User: The target is a DUF306 domain-containing protein from Odoribacteraceae, possibly just one domain of it, and the binder is a 69-residue minibinder.

Target sequence: MKTILFLILIGLGVTACNSSRNIVKLTGVKWVLEKLDGKPLQMKENGNKVYIHFNDTEKRADGMAGCNRFFGGYELDGKTLKFSQMGSTRMACPDMEVESAFFKMLENTDRFEIKDHTLLLMNRNQVLAEFKSEPLKEK

Starting binder: SDPELERLLRRLDRLKRNNERGYREFKNIFESEYGEGLDEGELRRYMREMFEESPQQLERMIDAIEAAQ

What is the site like?

Reply: The target's strands present aromatic residues such as Tyr51 and Phe71 among polar and charged ones, including His53, Asn55, Arg60, Asp62 and Arg69. Its loops add Glu58, Thr89, Met91 and the tail from Leu136 to Lys139. All structures and outcomes here are computed, with each verdict resting on a predicted interface score and none on an experiment.

User: How does R60A in the binder compare with the start?

Reply: It ranks higher. In helix 4, the binder's Arg60 lies against target Thr89 and Met91 and hydrogen bonds to the backbone of target Arg90. Alanine gives up that bond but keeps the packing, while binder Met61 now reaches target Arg69 and binder Ala64 reaches target Thr89. The smaller side chain may let the helix settle more snugly. This mutant becomes the parent sequence, on which further swaps are made and judged.

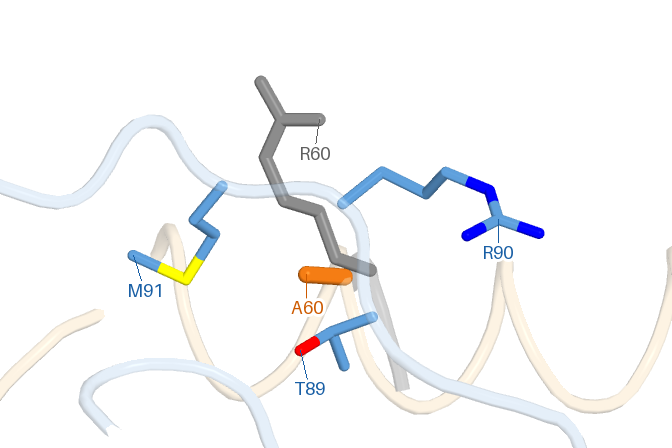
R60A beside target Thr89, Arg90 and Met91, with the old side chain gray, the new one orange and target residues blue. In every panel, a dashed line is a polar contact in that particular model; the text goes by what most predictions agree on, which may be fewer bonds.

User: What does Y34D do?

Reply: Predicted affinity falls sharply. Binder Tyr34, in helix 2, only grazes target Lys137, Glu138 and Lys139, yet the mutant cannot be placed reliably on the target. Such light contacts hardly explain the drop, so perhaps the ring supports the binder's own fold.

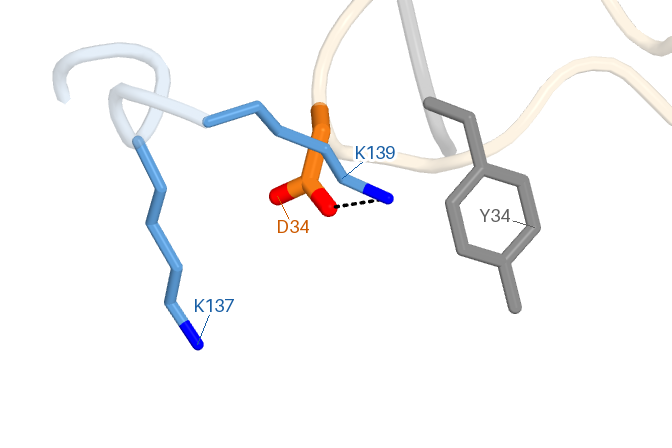
Y34D with target Lys137 and Lys139.

User: And E33F, next door?

Reply: It is far inferior by the score. Binder Glu33 hydrogen bonds to target Tyr51 and forms a salt bridge with target Arg69. Phenylalanine can do neither, which probably explains why no dependable binding arrangement emerges.

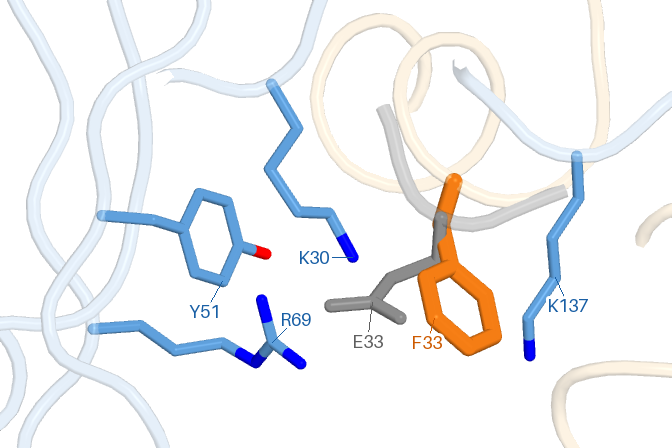
E33F laid onto the parent's pose, with target Lys30, Tyr51, Arg69 and Lys137.

User: How does G35W fare?

Reply: It ranks much lower. Binder Gly35 sits in the loop after helix 2 and just brushes target Lys137 and Lys139. With tryptophan, the binder's placement becomes uncertain. The loop may need glycine's backbone freedom, or it may lack room for so large a ring.

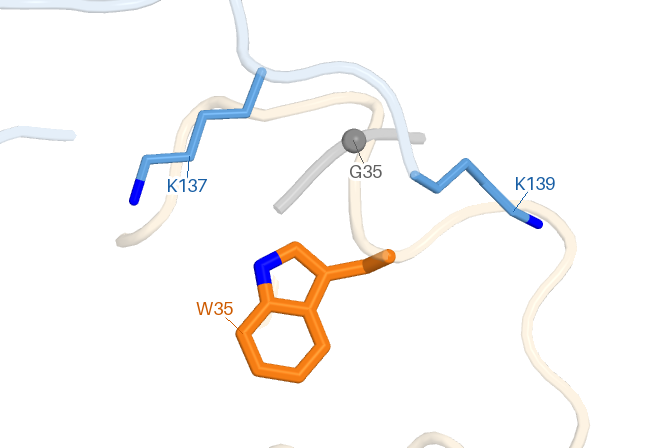
G35W overlaid on the parent's pose, near target Lys137 and Lys139.

User: What about R21M?

Reply: Predicted affinity is about unchanged. Binder Arg21, in helix 2, puts a positive charge near the target's Arg60. Methionine removes that pairing but finds no lasting contact, and binder Met61 loses touch with target Arg69. Any relief from repulsion seems small or offset, and the parent sequence keeps arginine.

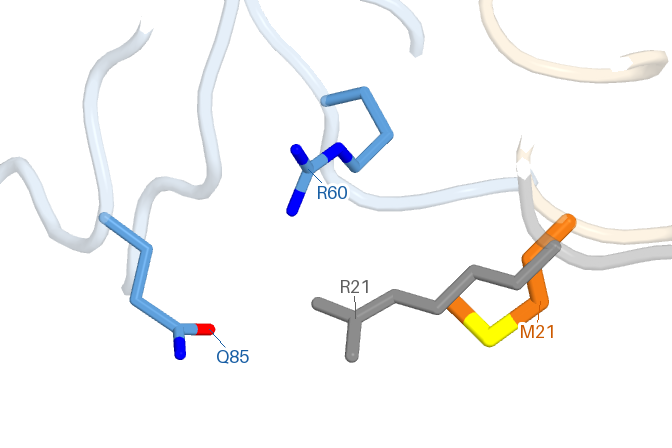
R21M with target Arg60 and Gln85.

User: What happens with R24A/I65V?

Reply: This mutant is a poorer predicted binder. Arg24, in the binder's helix 2, rests against target Glu58 and forms a salt bridge with it, whereas alanine makes no consistent contact. In helix 4, binder position 65 still meets target Phe71 as the smaller valine. The lost charge pair is a plausible cause, but the two swaps cannot be separated.

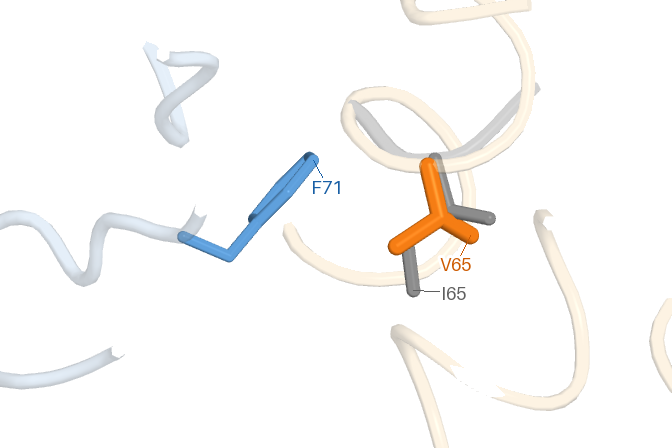
The I65V swap beside target Phe71.

User: And I29V?

Reply: It ranks about level with the parent sequence. Binder Ile29, in helix 2, leans on target Phe71, and valine does too. Trimming one carbon appears tolerable when the side chain stays branched and nonpolar. The swap is not kept.

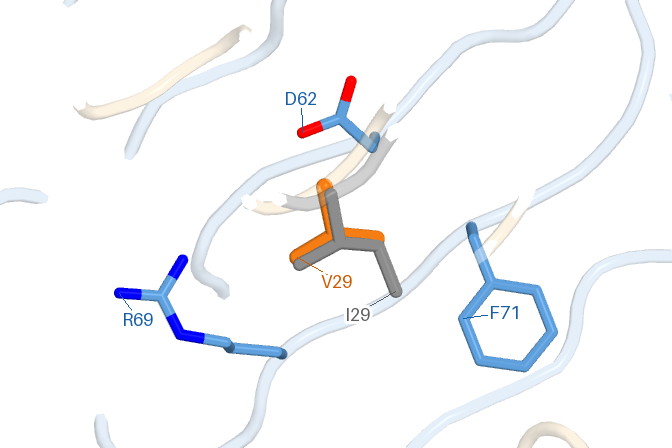
I29V with target Asp62, Arg69 and Phe71.

User: How does N28F compare?

Reply: It is about equal by the score. Binder Asn28, in helix 2, sits against target Asn55 and hydrogen bonds to it and to Asp62. Phenylalanine instead lies against target Glu58 and Arg60. The new packing may compensate, or the hydrogen bonds may contribute little. Asparagine stays.

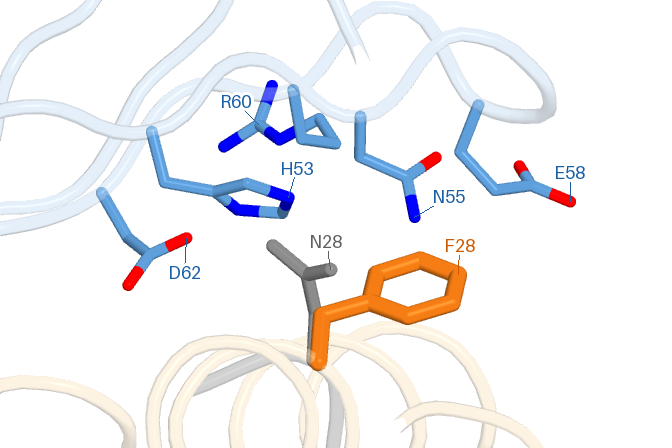
N28F among target His53, Asn55, Glu58, Arg60 and Asp62.

User: What does A64L do?

Reply: Predicted affinity falls. Binder Ala64, in helix 4, fits against target Phe71 and Thr89. Leucine keeps those partners and adds target Gly87 and Ser88, but binder Ala68 leaves Phe71, and the backbone hydrogen bond from binder Gly37 to target Lys139 disappears. The extra bulk may prop the binder away from the surface, gaining local contact at a cost elsewhere.

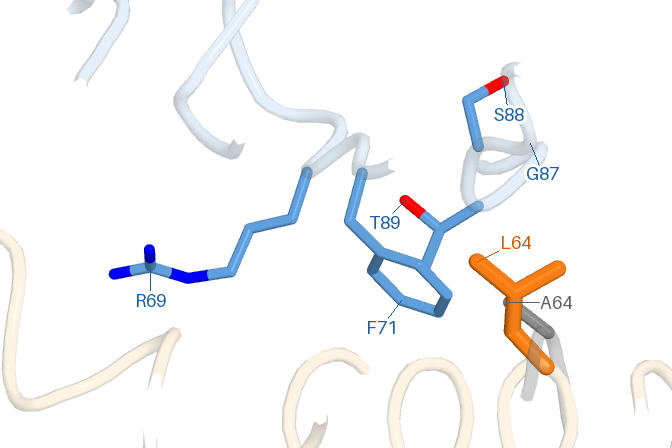
A64L with target Arg69, Phe71, Gly87, Ser88 and Thr89.

User: What about E33R?

Reply: The mutant is expected to be a weaker binder. Glutamate's links to target Tyr51 and Arg69 give way to a positive charge beside that arginine. Binder Ser32 gains a backbone hydrogen bond to target His53, while binder Gly37 loses its bond to target Lys139. Together with E33F, this suggests that the position needs its carboxylate, since even an uncharged replacement does badly.

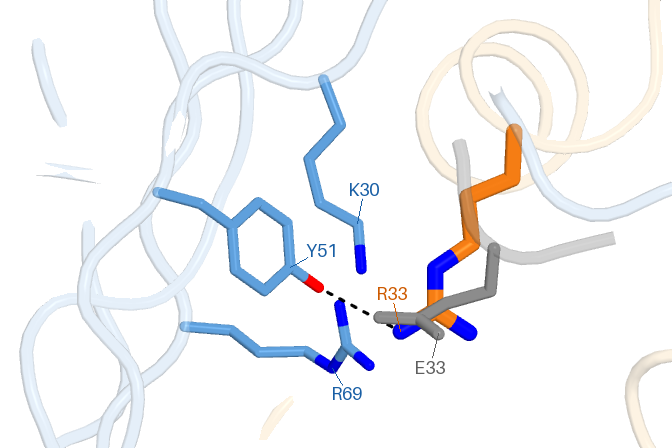
E33R near target Lys30, Tyr51 and Arg69.

User: And G37D?

Reply: Its rank is essentially unchanged. This binder loop residue hydrogen bonds to target Lys139 as either glycine or aspartate. The bond uses the backbone, which may be why the new side chain matters little. The parent sequence retains glycine.

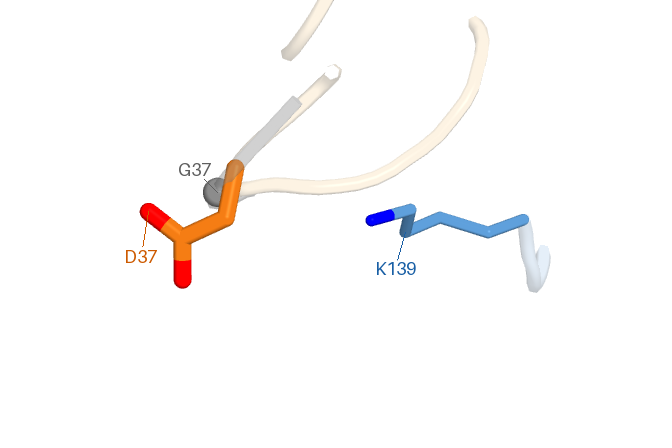
G37D beside target Lys139.

User: How does I29N/E42W fare?

Reply: It is a far poorer predicted binder. In the parent sequence, Ile29 touches target Phe71, and Glu42, in helix 3, forms a salt bridge with target Lys139. The mutant has no trustworthy docked structure. One swap makes a nonpolar contact polar and the other removes a charge, so either could be responsible.

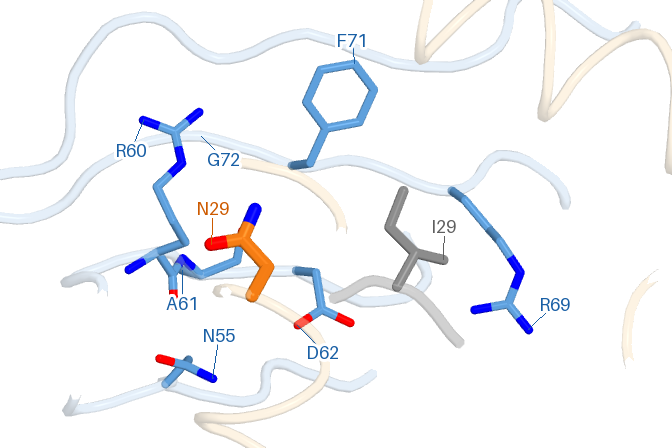
I29N laid onto the parent's pose, with target residues including Arg60, Asp62, Arg69 and Phe71.

User: What about I29T/S32L?

Reply: Predicted affinity falls steeply. Binder Ile29 normally meets target Phe71, while binder Ser32, also in helix 2, nestles against target His53 and hydrogen bonds to Asp62. The mutant's position is too uncertain to assign contacts. Threonine is about the size of the tolerated valine but polar, and leucine adds bulk while removing serine's hydroxyl. Either or both might disrupt the fit.

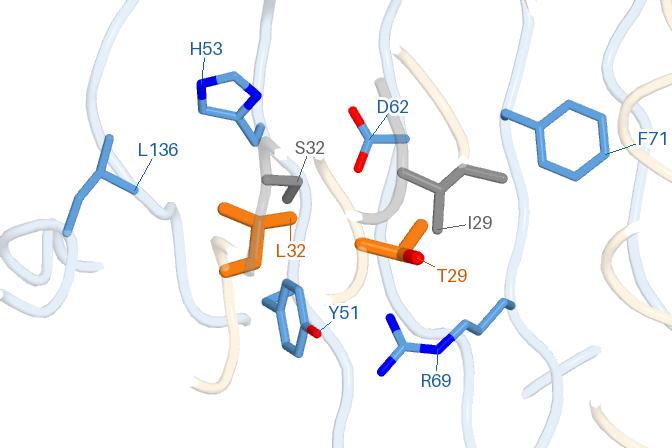
I29T/S32L with target Tyr51, His53, Asp62, Arg69, Phe71 and Leu136.

User: What does M50I do?

Reply: It is superior by the score. Binder Met50, in helix 3, only skims target Arg69, and isoleucine has no persistent target contact, so the contacts do not explain the gain. An effect on the binder's internal packing is possible. M50I joins R60A in the parent sequence.

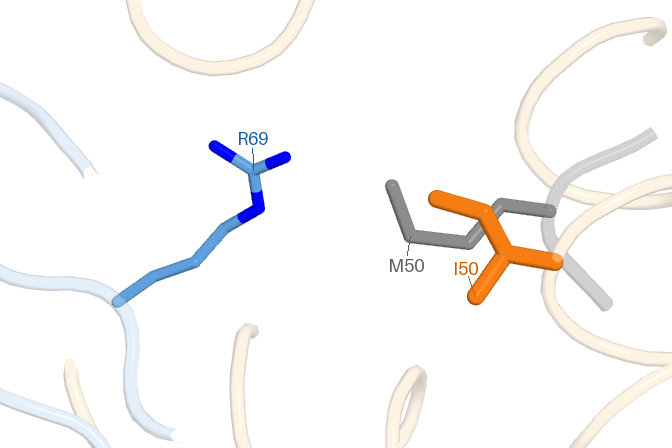
M50I with target Arg69.

User: And E42W without a swap at position 29?

Reply: It ranks far lower. Binder Glu42 can no longer pair with target Lys139, and the complex is not predicted with any certainty. The salt bridge may be an important anchor, though tryptophan's bulk could also hurt. This swap could account for the I29N/E42W result, so that mutant says little about I29N itself.

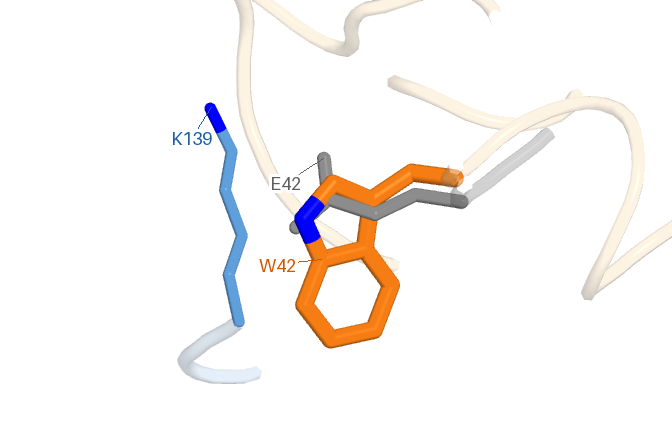
E42W beside target Lys139.

User: How does M61N compare?

Reply: It is expected to be a much weaker binder. Met61, in the binder's helix 4, lies against target Arg69 and Thr89, and with asparagine no clear binding mode remains. A shorter, polar amide probably cannot fill the space that methionine's flexible, nonpolar chain occupies.

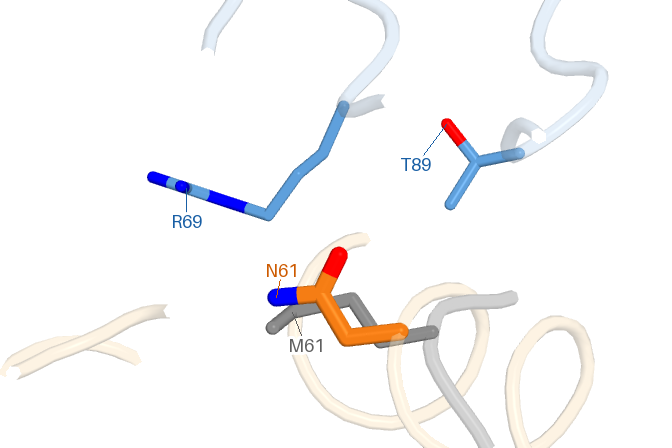
M61N with target Arg69 and Thr89.

User: What about Q57R?

Reply: Predicted affinity holds roughly steady. Binder Gln57, in helix 4, rests on target Met91. Arginine keeps that contact and adds a hydrogen bond to the backbone of target Cys67, while binder Glu36 loses contact with target Leu136. These changes may cancel, and the swap is not carried forward.

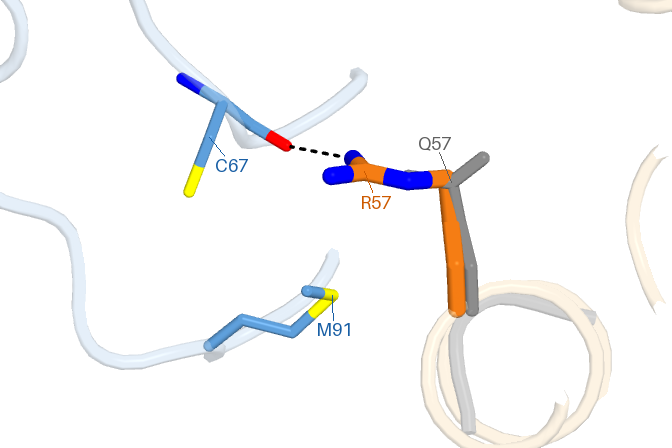
Q57R near target Cys67 and Met91.

User: And E25D/Q57E?

Reply: Predicted affinity rises greatly. In helix 2, binder Asp25 preserves glutamate's salt bridge with target Arg60 and its contact with Phe71, using a shorter side chain. Binder Glu57 still rests on target Met91 and adds a salt bridge with Arg69, which neutral glutamine cannot make.

Elsewhere, binder Arg21 now leans on target Arg60, and binder Ser32 touches target Tyr51 and hydrogen bonds to His53. Binder Asn28 loses its bond to target Asp62, and binder Ile29 leaves target Phe71. The new charge pair is an appealing explanation, but the shorter aspartate may also reseat helix 2, so neither swap can take sole credit. Both are kept.

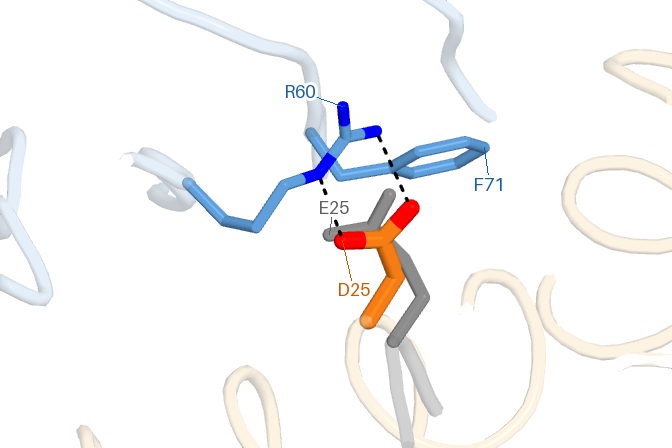
The E25D swap with target Arg60 and Phe71.

User: Which design ranks highest overall?

Reply: The one carrying E25D/M50I/Q57E/R60A. It is a far better predicted binder than the start, and its interface is modelled with confidence.

Final sequence: SDPELERLLRRLDRLKRNNERGYRDFKNIFESEYGEGLDEGELRRYMREIFEESPQELEAMIDAIEAAQ

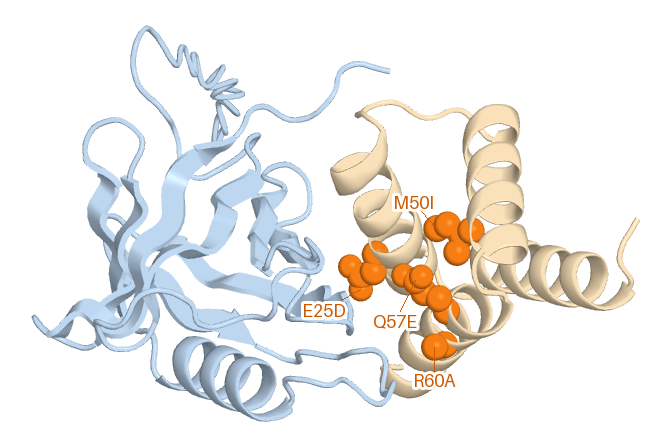
The whole final complex, with the target pale blue, the binder pale orange and the side chains of E25D/M50I/Q57E/R60A as orange spheres.

User: So what does this target want from a binder?

Reply: The predictions favor acidic side chains facing the target's positive charges. Binder Asp25 pairs with target Arg60, binder Glu33 and Glu57 with target Arg69, and binder Glu42 with target Lys139. Hydrogen bonds complete this polar face, from binder Glu33 to target Tyr51 and from the binder's small Ser32 to target His53 and Asp62.

They also favor a close nonpolar fit along helix 4. That means small alanines at binder positions 60 and 64 by target Thr89, binder Met61 against target Arg69 and Thr89, and binder Ile65 and Ala68 over target Phe71. Elsewhere in the binder, position 29 accepts isoleucine or valine, and isoleucine is preferred to methionine at 50. The single swaps at 21, 28 and 37 make little difference.

The changes to avoid in the binder are trading the acids at 33 or 42 for aromatic rings, reversing the charge at 33, adding bulk at 60 or 64, and putting a short polar residue at 61. R24A/I65V and I29T/S32L are disfavored as pairs. Binder Tyr34 and Gly35 are also worth keeping, since a residue with little target contact can still matter greatly to predicted binding.